The target is adenylate kinase from Cyanophyceae.

Target sequence: MVESILGQYEEFCVVRLVILGGPGAGKGTQASQLCSRLNIPCISTGEILFKAIAAQTELGRQAQPYAERGELVPDPIMIEFIREQLTQPYTQNGWLLDGYPRTSFQAEELDFLLESLQQTLDWAIWLNVSDAELMRRSLERSQAKPERGRPDDEPEFLRRRIQLFQERTTPILDYYNYGNRLLTLDGDRPPEEIQEEIWKTVNPNKNQA

Starting minibinder: EEEEFQELYKEFEEIFQEFVEFIREEEENGGSDDDYERARDDFEDFWEFVQDEYEEYYREEEEEEEER

In silico complex, binder last:
């Protein structure tokens, strides 16, 4: 009986999050710090996919021809990668997804998956960094590399990266905003200020007004 | 523009296998640090960019065919 009551409180304190941000937005830094504070796994969907490819798992083999050609992995394959993670013990007490969803359709697919697991997404965290600041940060990072930068570090490609990111992200933001689950942060600020604002919103005791 | 895209795509294919090996080595005996996490994040951004370019190019081709 006591264990049952404690189990209810643990489930009530569970947080399930998505983080969105463009190249140079500091998404990884914010996600890592937040996950440490909440004691939840930070699930990088790209890393999971590449690990599966390296290990040649069944899903890895299915995804590999698309991933190595730079194509989007088909949604049915991607949702299975997500399902595999979200049904494991280590994700029972919450999680943060980084790198998925990347389209509004995938955002709907995630909600559908969560509903089947009797779960809900609490927040989509949007690190809103201005295009000028993203460009500035990306150029500084590229110039700090002593040897070779990747092709995508050239100014022409950096502008293209930012443009494409903005175009594909807007529908996702609209989707989560419509559901009142979008947390928009001014990402031009110092990382510490951003982290504290995220924390004030997403921690389990945030509704103490 | 097409020539720059083809060069980007060729570089991506060459680097992709190196990145998969990088991940494999890290998982086997991970000495994860800030440099590792930054390199991983940088490549994931590159991969996402290439995917976005591919999707945009393919969509533009489909729209032009439908308009004809």
């Amino acid at each position: 009986m006591v264990e049952s009551i404690l189990g209810q409180y643990e489930e009530f304190c569970v947080v399930r999050l998505v983080i969105l941000g463009g190249p140079g937005a500091g998404k990884g830094t914010q996600a890592s710090q937040l996950c440490s504070r909440l004691n939840i796994p930070c699930i990088s969907t790209g890393e999971i996919l590449f690990k599966a490819i390296a290990a040649q798992t069944e899903l890895g083999r299915q995804a590999q021809p698309y991933a190595e050609r730079g194509e989007l992995v088909p949604d049915p394959i991607m949702i299975e990668f997500i399902r595999e993670q979200l049904t494991q013990p280590y994700t029972q007490n919450g999680w943060l997804l980084d790198g998925y969803p990347r389209t509004s359709f995938q955002a709907e697919e995630l909600d559908f998956l969560l509903e089947s697991l009797q779960q809900t997404l609490d927040w989509a965290i949007w690190l809103n960094v201005s295009d000028a600041e993203l460009m500035r940060r990306s150029l500084e990072r590229s110039q700090a590399k002593p040897e070779r930068g990747r092709p995508d570090d050239e100014p022409e490609f950096l502008r293209r990266r930012i443009q494409l990111f903005q175009e594909r992200t807007t529908p996702i933001l609209d989707y989560y905003n419509y559901g009142n689950r979008l947390l928009t942060l001014d990402g031009d600020r110092p990382p510490e200020e951003i982290q504290e604002e995220i924390w004030k919103t997403v921690n389990p005791n945030k509704n103490q007004a | 523009e097409e020539e720059e895209f083809q060069e980007l795509y060729k570089e991506f294919e060459e680097i992709f296998q190196e990145f998969v090996e990088f991940i494999r080595e890290e998982e086997e005996n991970g000495g994860s640090d800030d440099d590792y996490e930054r390199a991983r994040d940088d490549f994931e951004d590159f991969w996402e960019f290439v995917q976005d370019e591919y999707e945009e190019y393919y969509r533009e081709e489909e729209e032009e065919e439908e308009e004809r």

All structures and binding changes here were predicted by computer, not measured.

The first candidate combined I15E in the binder's first helix with F46Y in its second. Ile15 had grazed the target's Arg150, while Phe46 lay against Arg150 and Asp152. In silico, affinity improved over the starting design, and this became the template for further changes. Glu15 stayed marginal, but Tyr46 also reached target Pro151. Broader coverage of that patch may have helped, though neither change was tested alone.

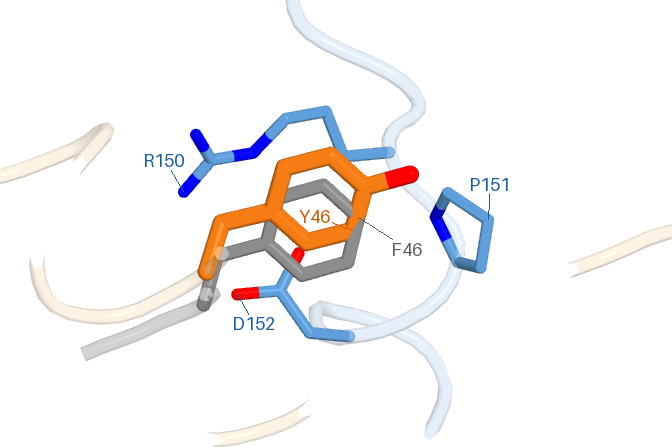
F46Y beside target Arg150, Pro151 and Asp152, with the old side chain gray, the new one orange and target residues blue. In every panel, a dashed line is a polar contact in that particular model; the text follows the consensus of the predictions, so the two can differ.

Next came E15D, Y46N and Y54F. Glu15 and Tyr46 faced the target's Arg150 patch, and Tyr54, further along the second helix, hydrogen-bonded to target Glu71. According to the structural model, the changes decreased binding, so they were dropped. Asp15 made no lasting contact, Asn46 only brushed the target, and Phe54 touched Glu71 without the hydrogen bond. Losing the broad ring at position 46 was a plausible cost.

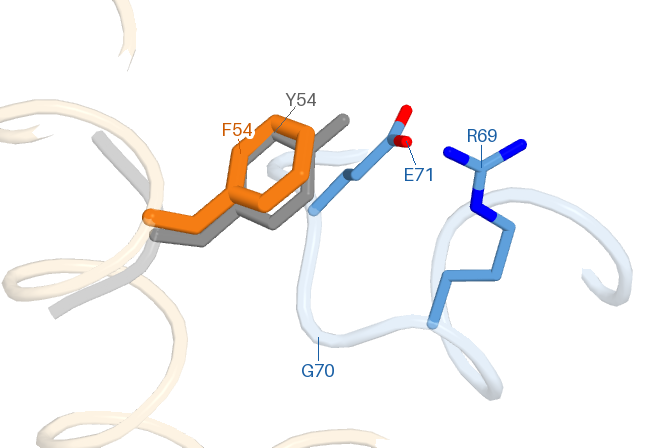
Y54F near target Arg69, Gly70 and Glu71.

Y46F and Y54V revisited the tyrosines facing the target's Arg150 patch and Glu71. Following these changes, the binder was predicted to bind about as strongly as before, and the template stayed. Phe46 gave up target Pro151, while Val54 rested on target Gly70 and Glu71 without a hydrogen bond. Apparently neither tyrosine hydroxyl was essential.

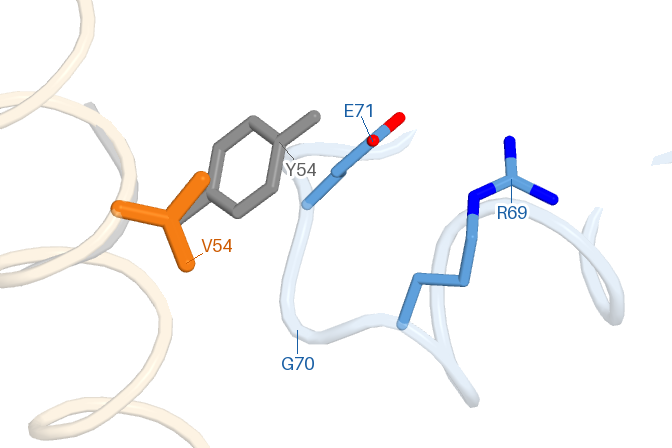
Y54V near target Arg69, Gly70 and Glu71.

F43V and E56D both altered the second helix. Phe43 had leaned on target Phe50, and Glu56 on target Leu164, close to the similarly charged Glu167. Introduced into the template, the pair produced a large loss in predicted binding and was discarded. Val43 still met Phe50, but Asp56 only skimmed target Arg160 and Leu164. Both replacements are shorter and less comfortable in a helix, so either could have loosened the fit.

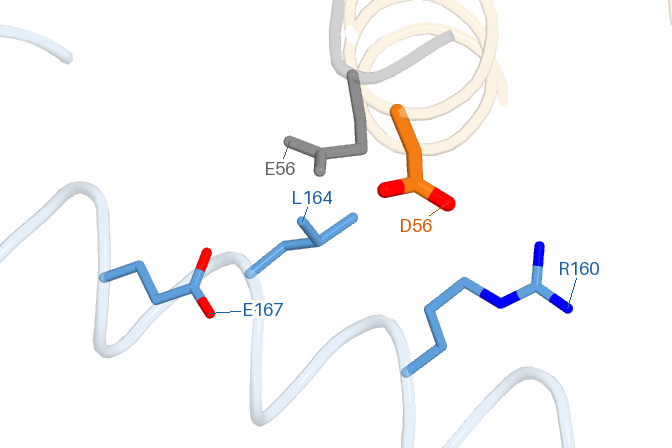
E56D with target Arg160, Leu164 and Glu167.

F12N and F16T replaced rings on the first helix. Phe12 had covered target Glu68, Arg69 and Gly70, and Phe16 sat among target Phe50, Ile53, Ala67 and Glu68. This pair tended to worsen modelled binding and was not kept. Asn12 hydrogen-bonded to the backbone of Ala67 and Glu68, while Thr16 lost Ile53 and Ala67. The new polar bonds probably could not repay the loss of buried nonpolar surface.

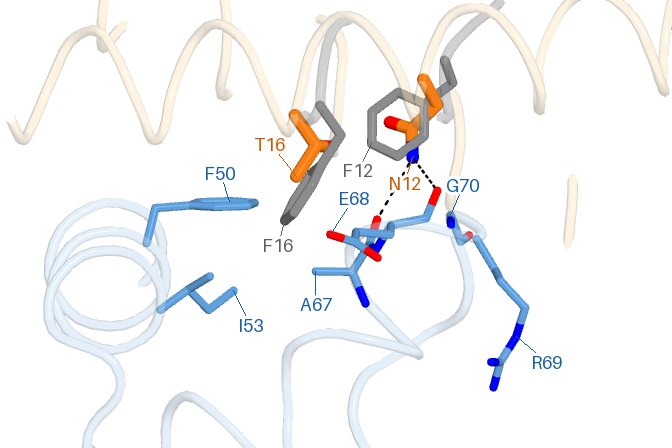
F12N and F16T facing target Phe50, Ile53 and Ala67 through Gly70.

Another candidate carried F16W, E53Q and E56D. Phe16 occupied the target's Phe50 patch, both glutamates touched target Leu164, and Glu53 formed a salt bridge with target Arg160. In this variant, the binder's predicted hold was weaker, so the template stood. Trp16 kept the same neighbors, Gln53 shifted to target Phe157, and Asp56 took over the salt bridge. Neither Gln53 nor Asp56 reached Leu164, which may have mattered, as may tryptophan's bulk.

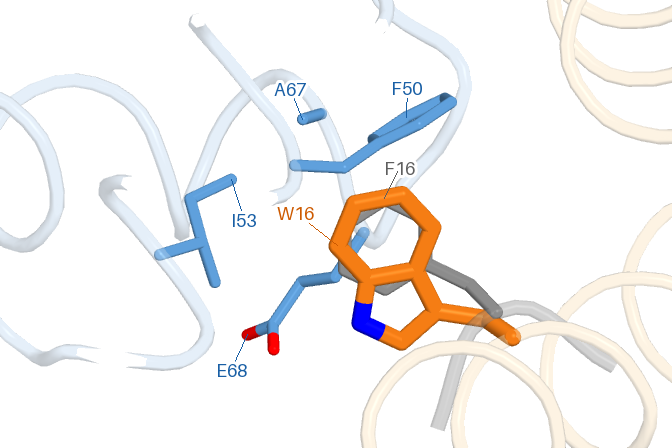
F16W among target Phe50, Ile53, Ala67 and Glu68.

W47Y and Q51V changed the middle of the second helix. Trp47 had contacted target Leu49, Phe50 and Ala67, while Gln51 hydrogen-bonded to target Arg102 and the Glu71 backbone. Computed affinity was on par with the template, which was retained. Tyr47 preserved the tryptophan's contacts, and Val51 settled against target Gly70 and Leu72 without those hydrogen bonds. A smaller ring and a compact nonpolar residue seemed adequate together.

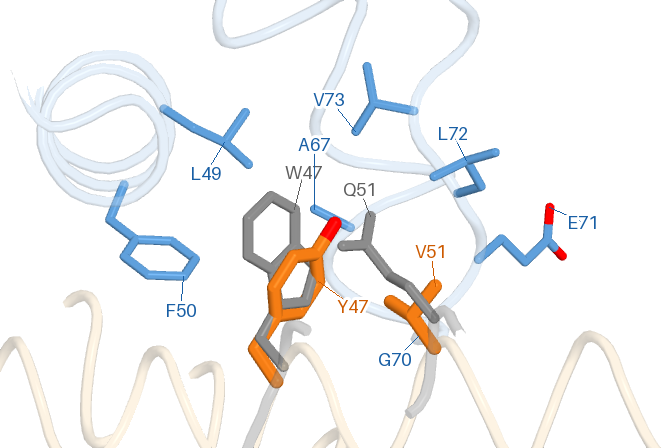
W47Y and Q51V with target Leu49, Phe50, Ala67 and Gly70 through Val73.

F43M was then paired with Y58R. Phe43 rested on target Phe50, whereas Tyr58, further down the same helix, had no consistent partner. The structural model indicated increased binding, and both changes entered the template. Met43 still touched Phe50, and Arg58 found no steady contact either. Elsewhere, binder Tyr36 gained a hydrogen bond to target Glu47. Flexible methionine may have fitted more easily, but the contacts offered no clear explanation.

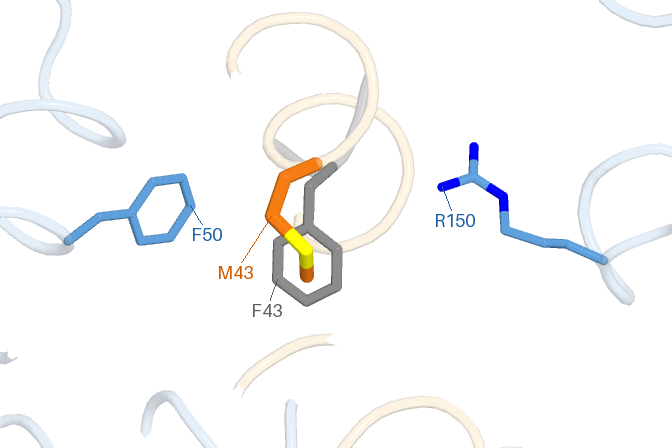
F43M with target Phe50 and Arg150.

I23P and Q51H altered both helices. Ile23 had nestled against target Phe50, Lys51 and Ala54, and Gln51 hydrogen-bonded to the target's Gly70–Glu71 backbone and Arg102. With these changes, the binder was predicted to bind far more weakly, and they were rejected. The complex could not be modelled reliably, leaving the new contacts unknown. Proline lacks the backbone hydrogen a helix needs, making it a suspect, though histidine may have contributed.

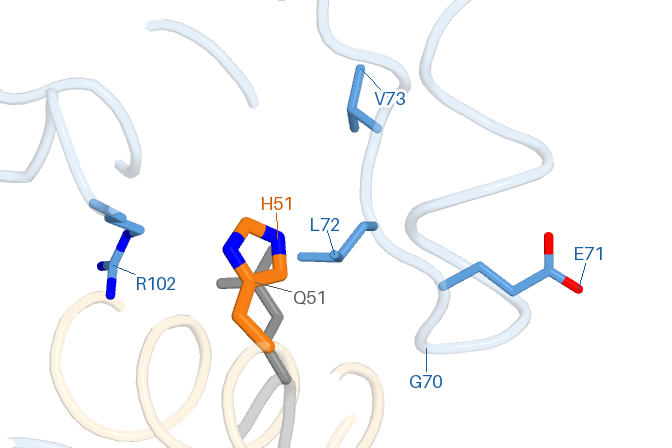
Q51H with target Gly70 through Val73 and Arg102.

F12V, Q51Y and Y54M converged on one stretch of the target. Phe12 covered its Glu68 through Gly70, Gln51 engaged its Gly70 through Leu72 and Arg102, and Tyr54 touched its Glu71. Placed in the template, the changes produced a steep loss in computed binding and were abandoned. No trustworthy arrangement of the complex emerged. Shrinking position 12 while enlarging position 51 might have spoiled the fit around this loop.

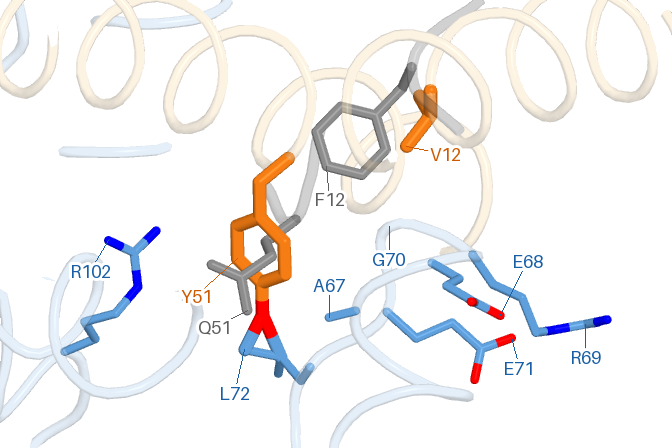
Q51Y and F12V with target Ala67 through Leu72 and Arg102.

Consider D42N, V50M and Y54T, all on the second helix. Asp42 had formed a salt bridge with target Lys145, while Val50 and Tyr54 touched target Gly70 and Glu71, respectively. The combination tended to improve predicted binding and became the template. Asn42 hydrogen-bonded to target Lys145 and Arg150, Met50 just grazed Gly70, and Thr54 bonded to the Gly70 backbone while still touching Glu71. Small polar groups may have suited these loop edges, although the credit could not be divided.

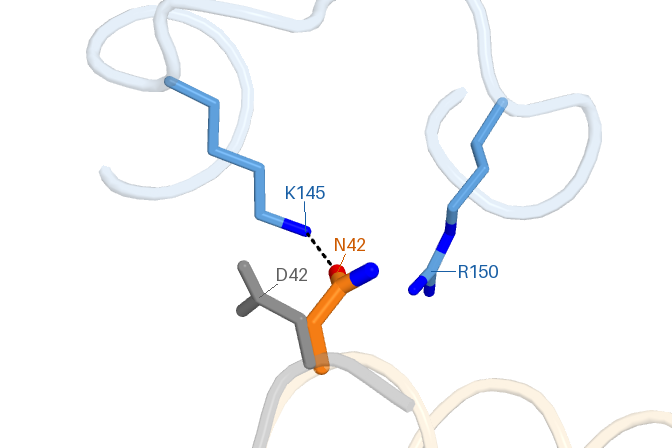
D42N beside target Lys145 and Arg150.

V20F, D45E and F49N followed. On the first helix, Val20 touched target Ile53 and Ala54. On the second, Asp45 paired with target Arg141, and Phe49 lay against target Asp152, Phe157 and Arg161. In this variant, the modelled hold was much weaker, and the template was unchanged. Phe20 added target Phe50 and Glu45 added a salt bridge to Arg161, but Asn49 retained only Arg161. Losing the ring at position 49 likely outweighed the additions, though crowding at position 20 was also possible.

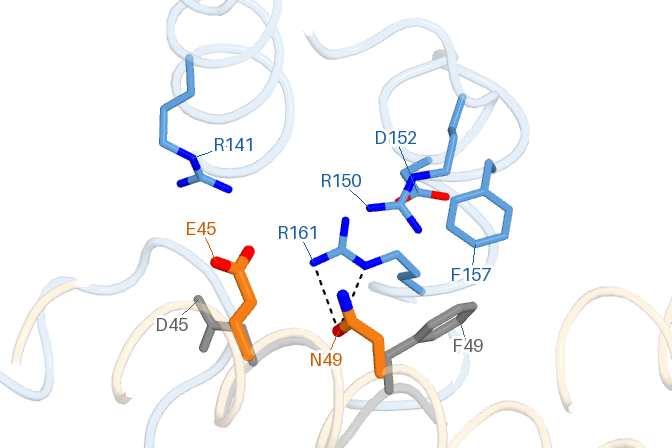
D45E and F49N with target Arg141, Arg150, Asp152, Phe157 and Arg161.

Y36W, R40L and M43F changed the early turns of the second helix. Tyr36 had hydrogen-bonded to target Glu47, Arg40 formed a salt bridge with it, and Met43 touched target Phe50. In silico, affinity declined relative to the template, so the changes were set aside. Trp36 and Leu40 still contacted Glu47 without those polar bonds, and Phe43 stayed on Phe50. Surrounding a negative charge with greasy side chains was probably unfavorable.

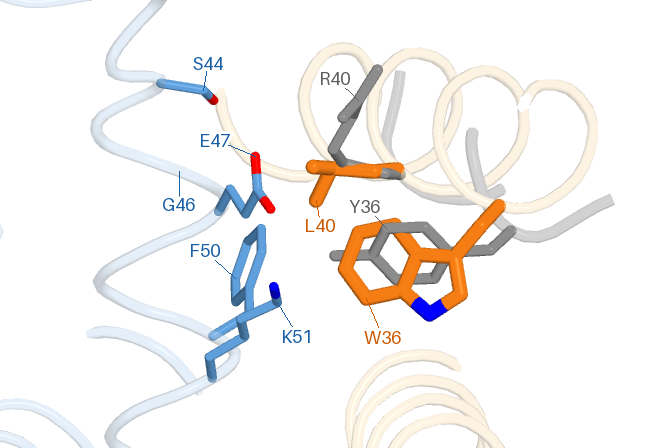
R40L and Y36W around target Glu47, Phe50 and Lys51.

Y9Q and W47Y each replaced an aromatic residue. Tyr9, on the first helix, leaned on target Arg69, while Trp47 covered target Gly46, Leu49 and Phe50. According to the model, binding increased, and the pair joined the template. Gln9 added a hydrogen bond to the Arg69 backbone. Tyr47 contacted target Leu49, Phe50, Ala67 and Gly70 and bonded to the Glu71 backbone. These bonds may have secured the loop, but W47Y had earlier been part of a neutral pair, so its own contribution remained uncertain.

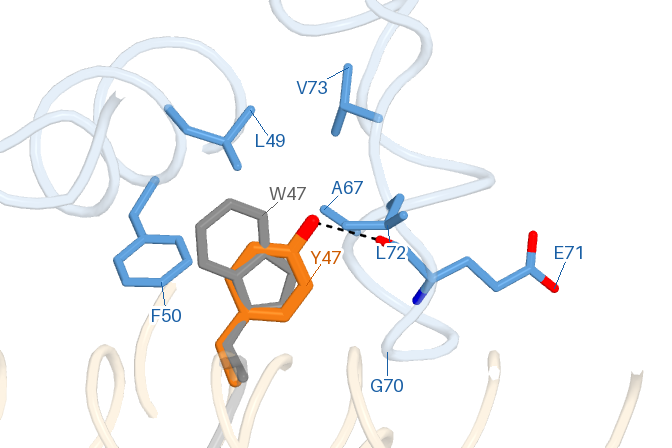
W47Y among target Leu49, Phe50, Ala67, Gly70 and Glu71.

E13S and V20I altered the first helix, where Glu13 touched target Arg69 and Val20 touched target Ala54. Afterward, the binder was expected to bind about as strongly as before, and the template was kept. Ser13 hydrogen-bonded to the target's Glu68 backbone, and Ile20 extended to target Phe50 and Ile53. Binder Ile23 lost target Lys51, however, so gains and losses may have cancelled.

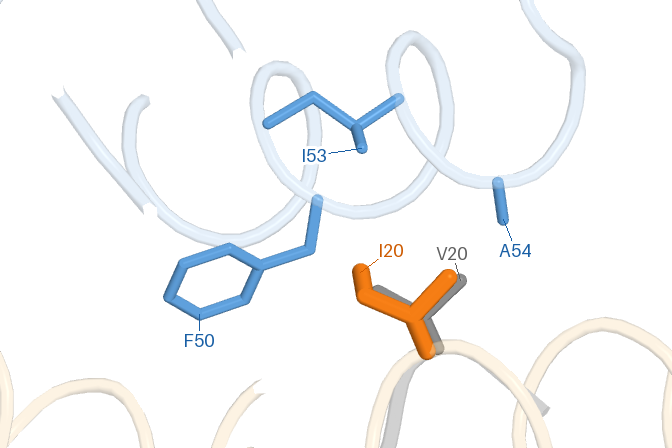
V20I against target Phe50, Ile53 and Ala54.

E44I and Q51V replaced polar residues on the second helix. Glu44 had hydrogen-bonded to target Ser44 and the Glu47 backbone, and Gln51 to target Arg102 and the Gly70 backbone. Introduced into the template, they produced no net change in predicted binding and were not adopted. Ile44 lay against target Gly46 and Phe50, while Val51 touched target Leu72 and Arg102 and kept the backbone bond to Gly70. Nonpolar contact apparently sufficed at these positions.

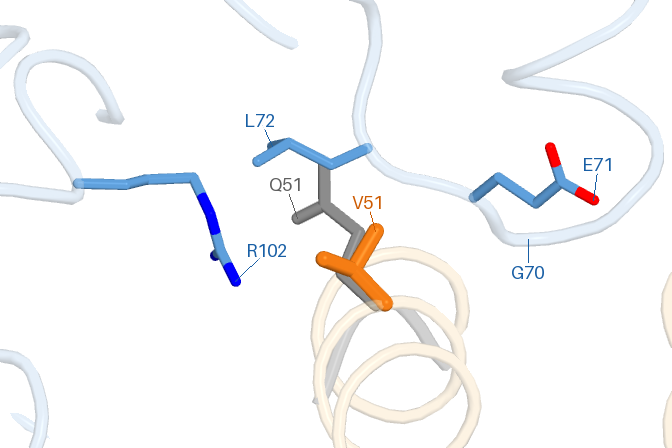
Q51V beside target Gly70, Glu71, Leu72 and Arg102.

The best design overall carried Y9Q, I15E, D42N, F43M, F46Y, W47Y, V50M, Y54T and Y58R. Its predicted binding was far better than the starting design's, and its interface was modelled with confidence.

Final sequence: EEEEFQELQKEFEEEFQEFVEFIREEEENGGSDDDYERARDNMEDYYEFMQDETEEYRREEEEEEEER

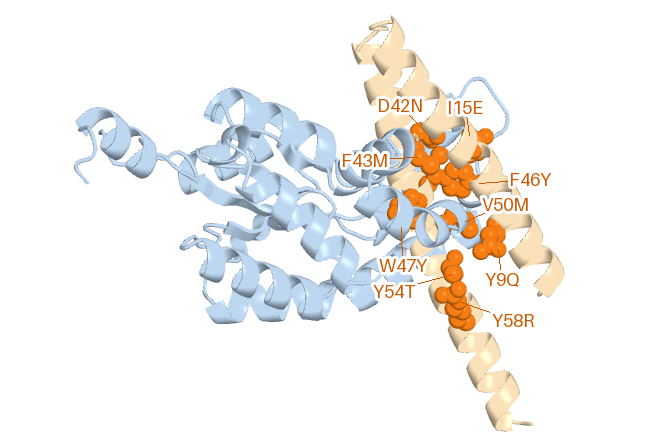
The final complex, with the target pale blue, the binder pale orange and side chains that differ from the start as orange spheres.

The predictions favor a binder that surrounds target Phe50 with largely nonpolar side chains, here Phe16, Phe19, Ile23, Met43 and Tyr47. They also favor rings at binder position 12, over target Glu68 through Gly70, and at positions 46 and 49, against the surface running from target Arg150 to Arg161.

Around those anchors, the preferred design offers polar partners. Its Gln9, Tyr47 and Thr54 hydrogen-bond to the target's Arg69–Glu71 backbone, its Asn42 to target Arg150, and its Tyr36 and Arg40 satisfy target Glu47. Acidic binder residues at 45, 52 and 53 complement the target's arginines. Positions 13, 20, 44 and 51 appear to tolerate some substitutions of modest size.

Because changes always came in groups, the warnings are inferences. The predictions argue against shrinking the aromatic anchors to small side chains, stripping target Glu47 of its polar partners, shortening binder Glu56, putting valine at binder position 43 or a ring at 51, and placing proline within a binding helix.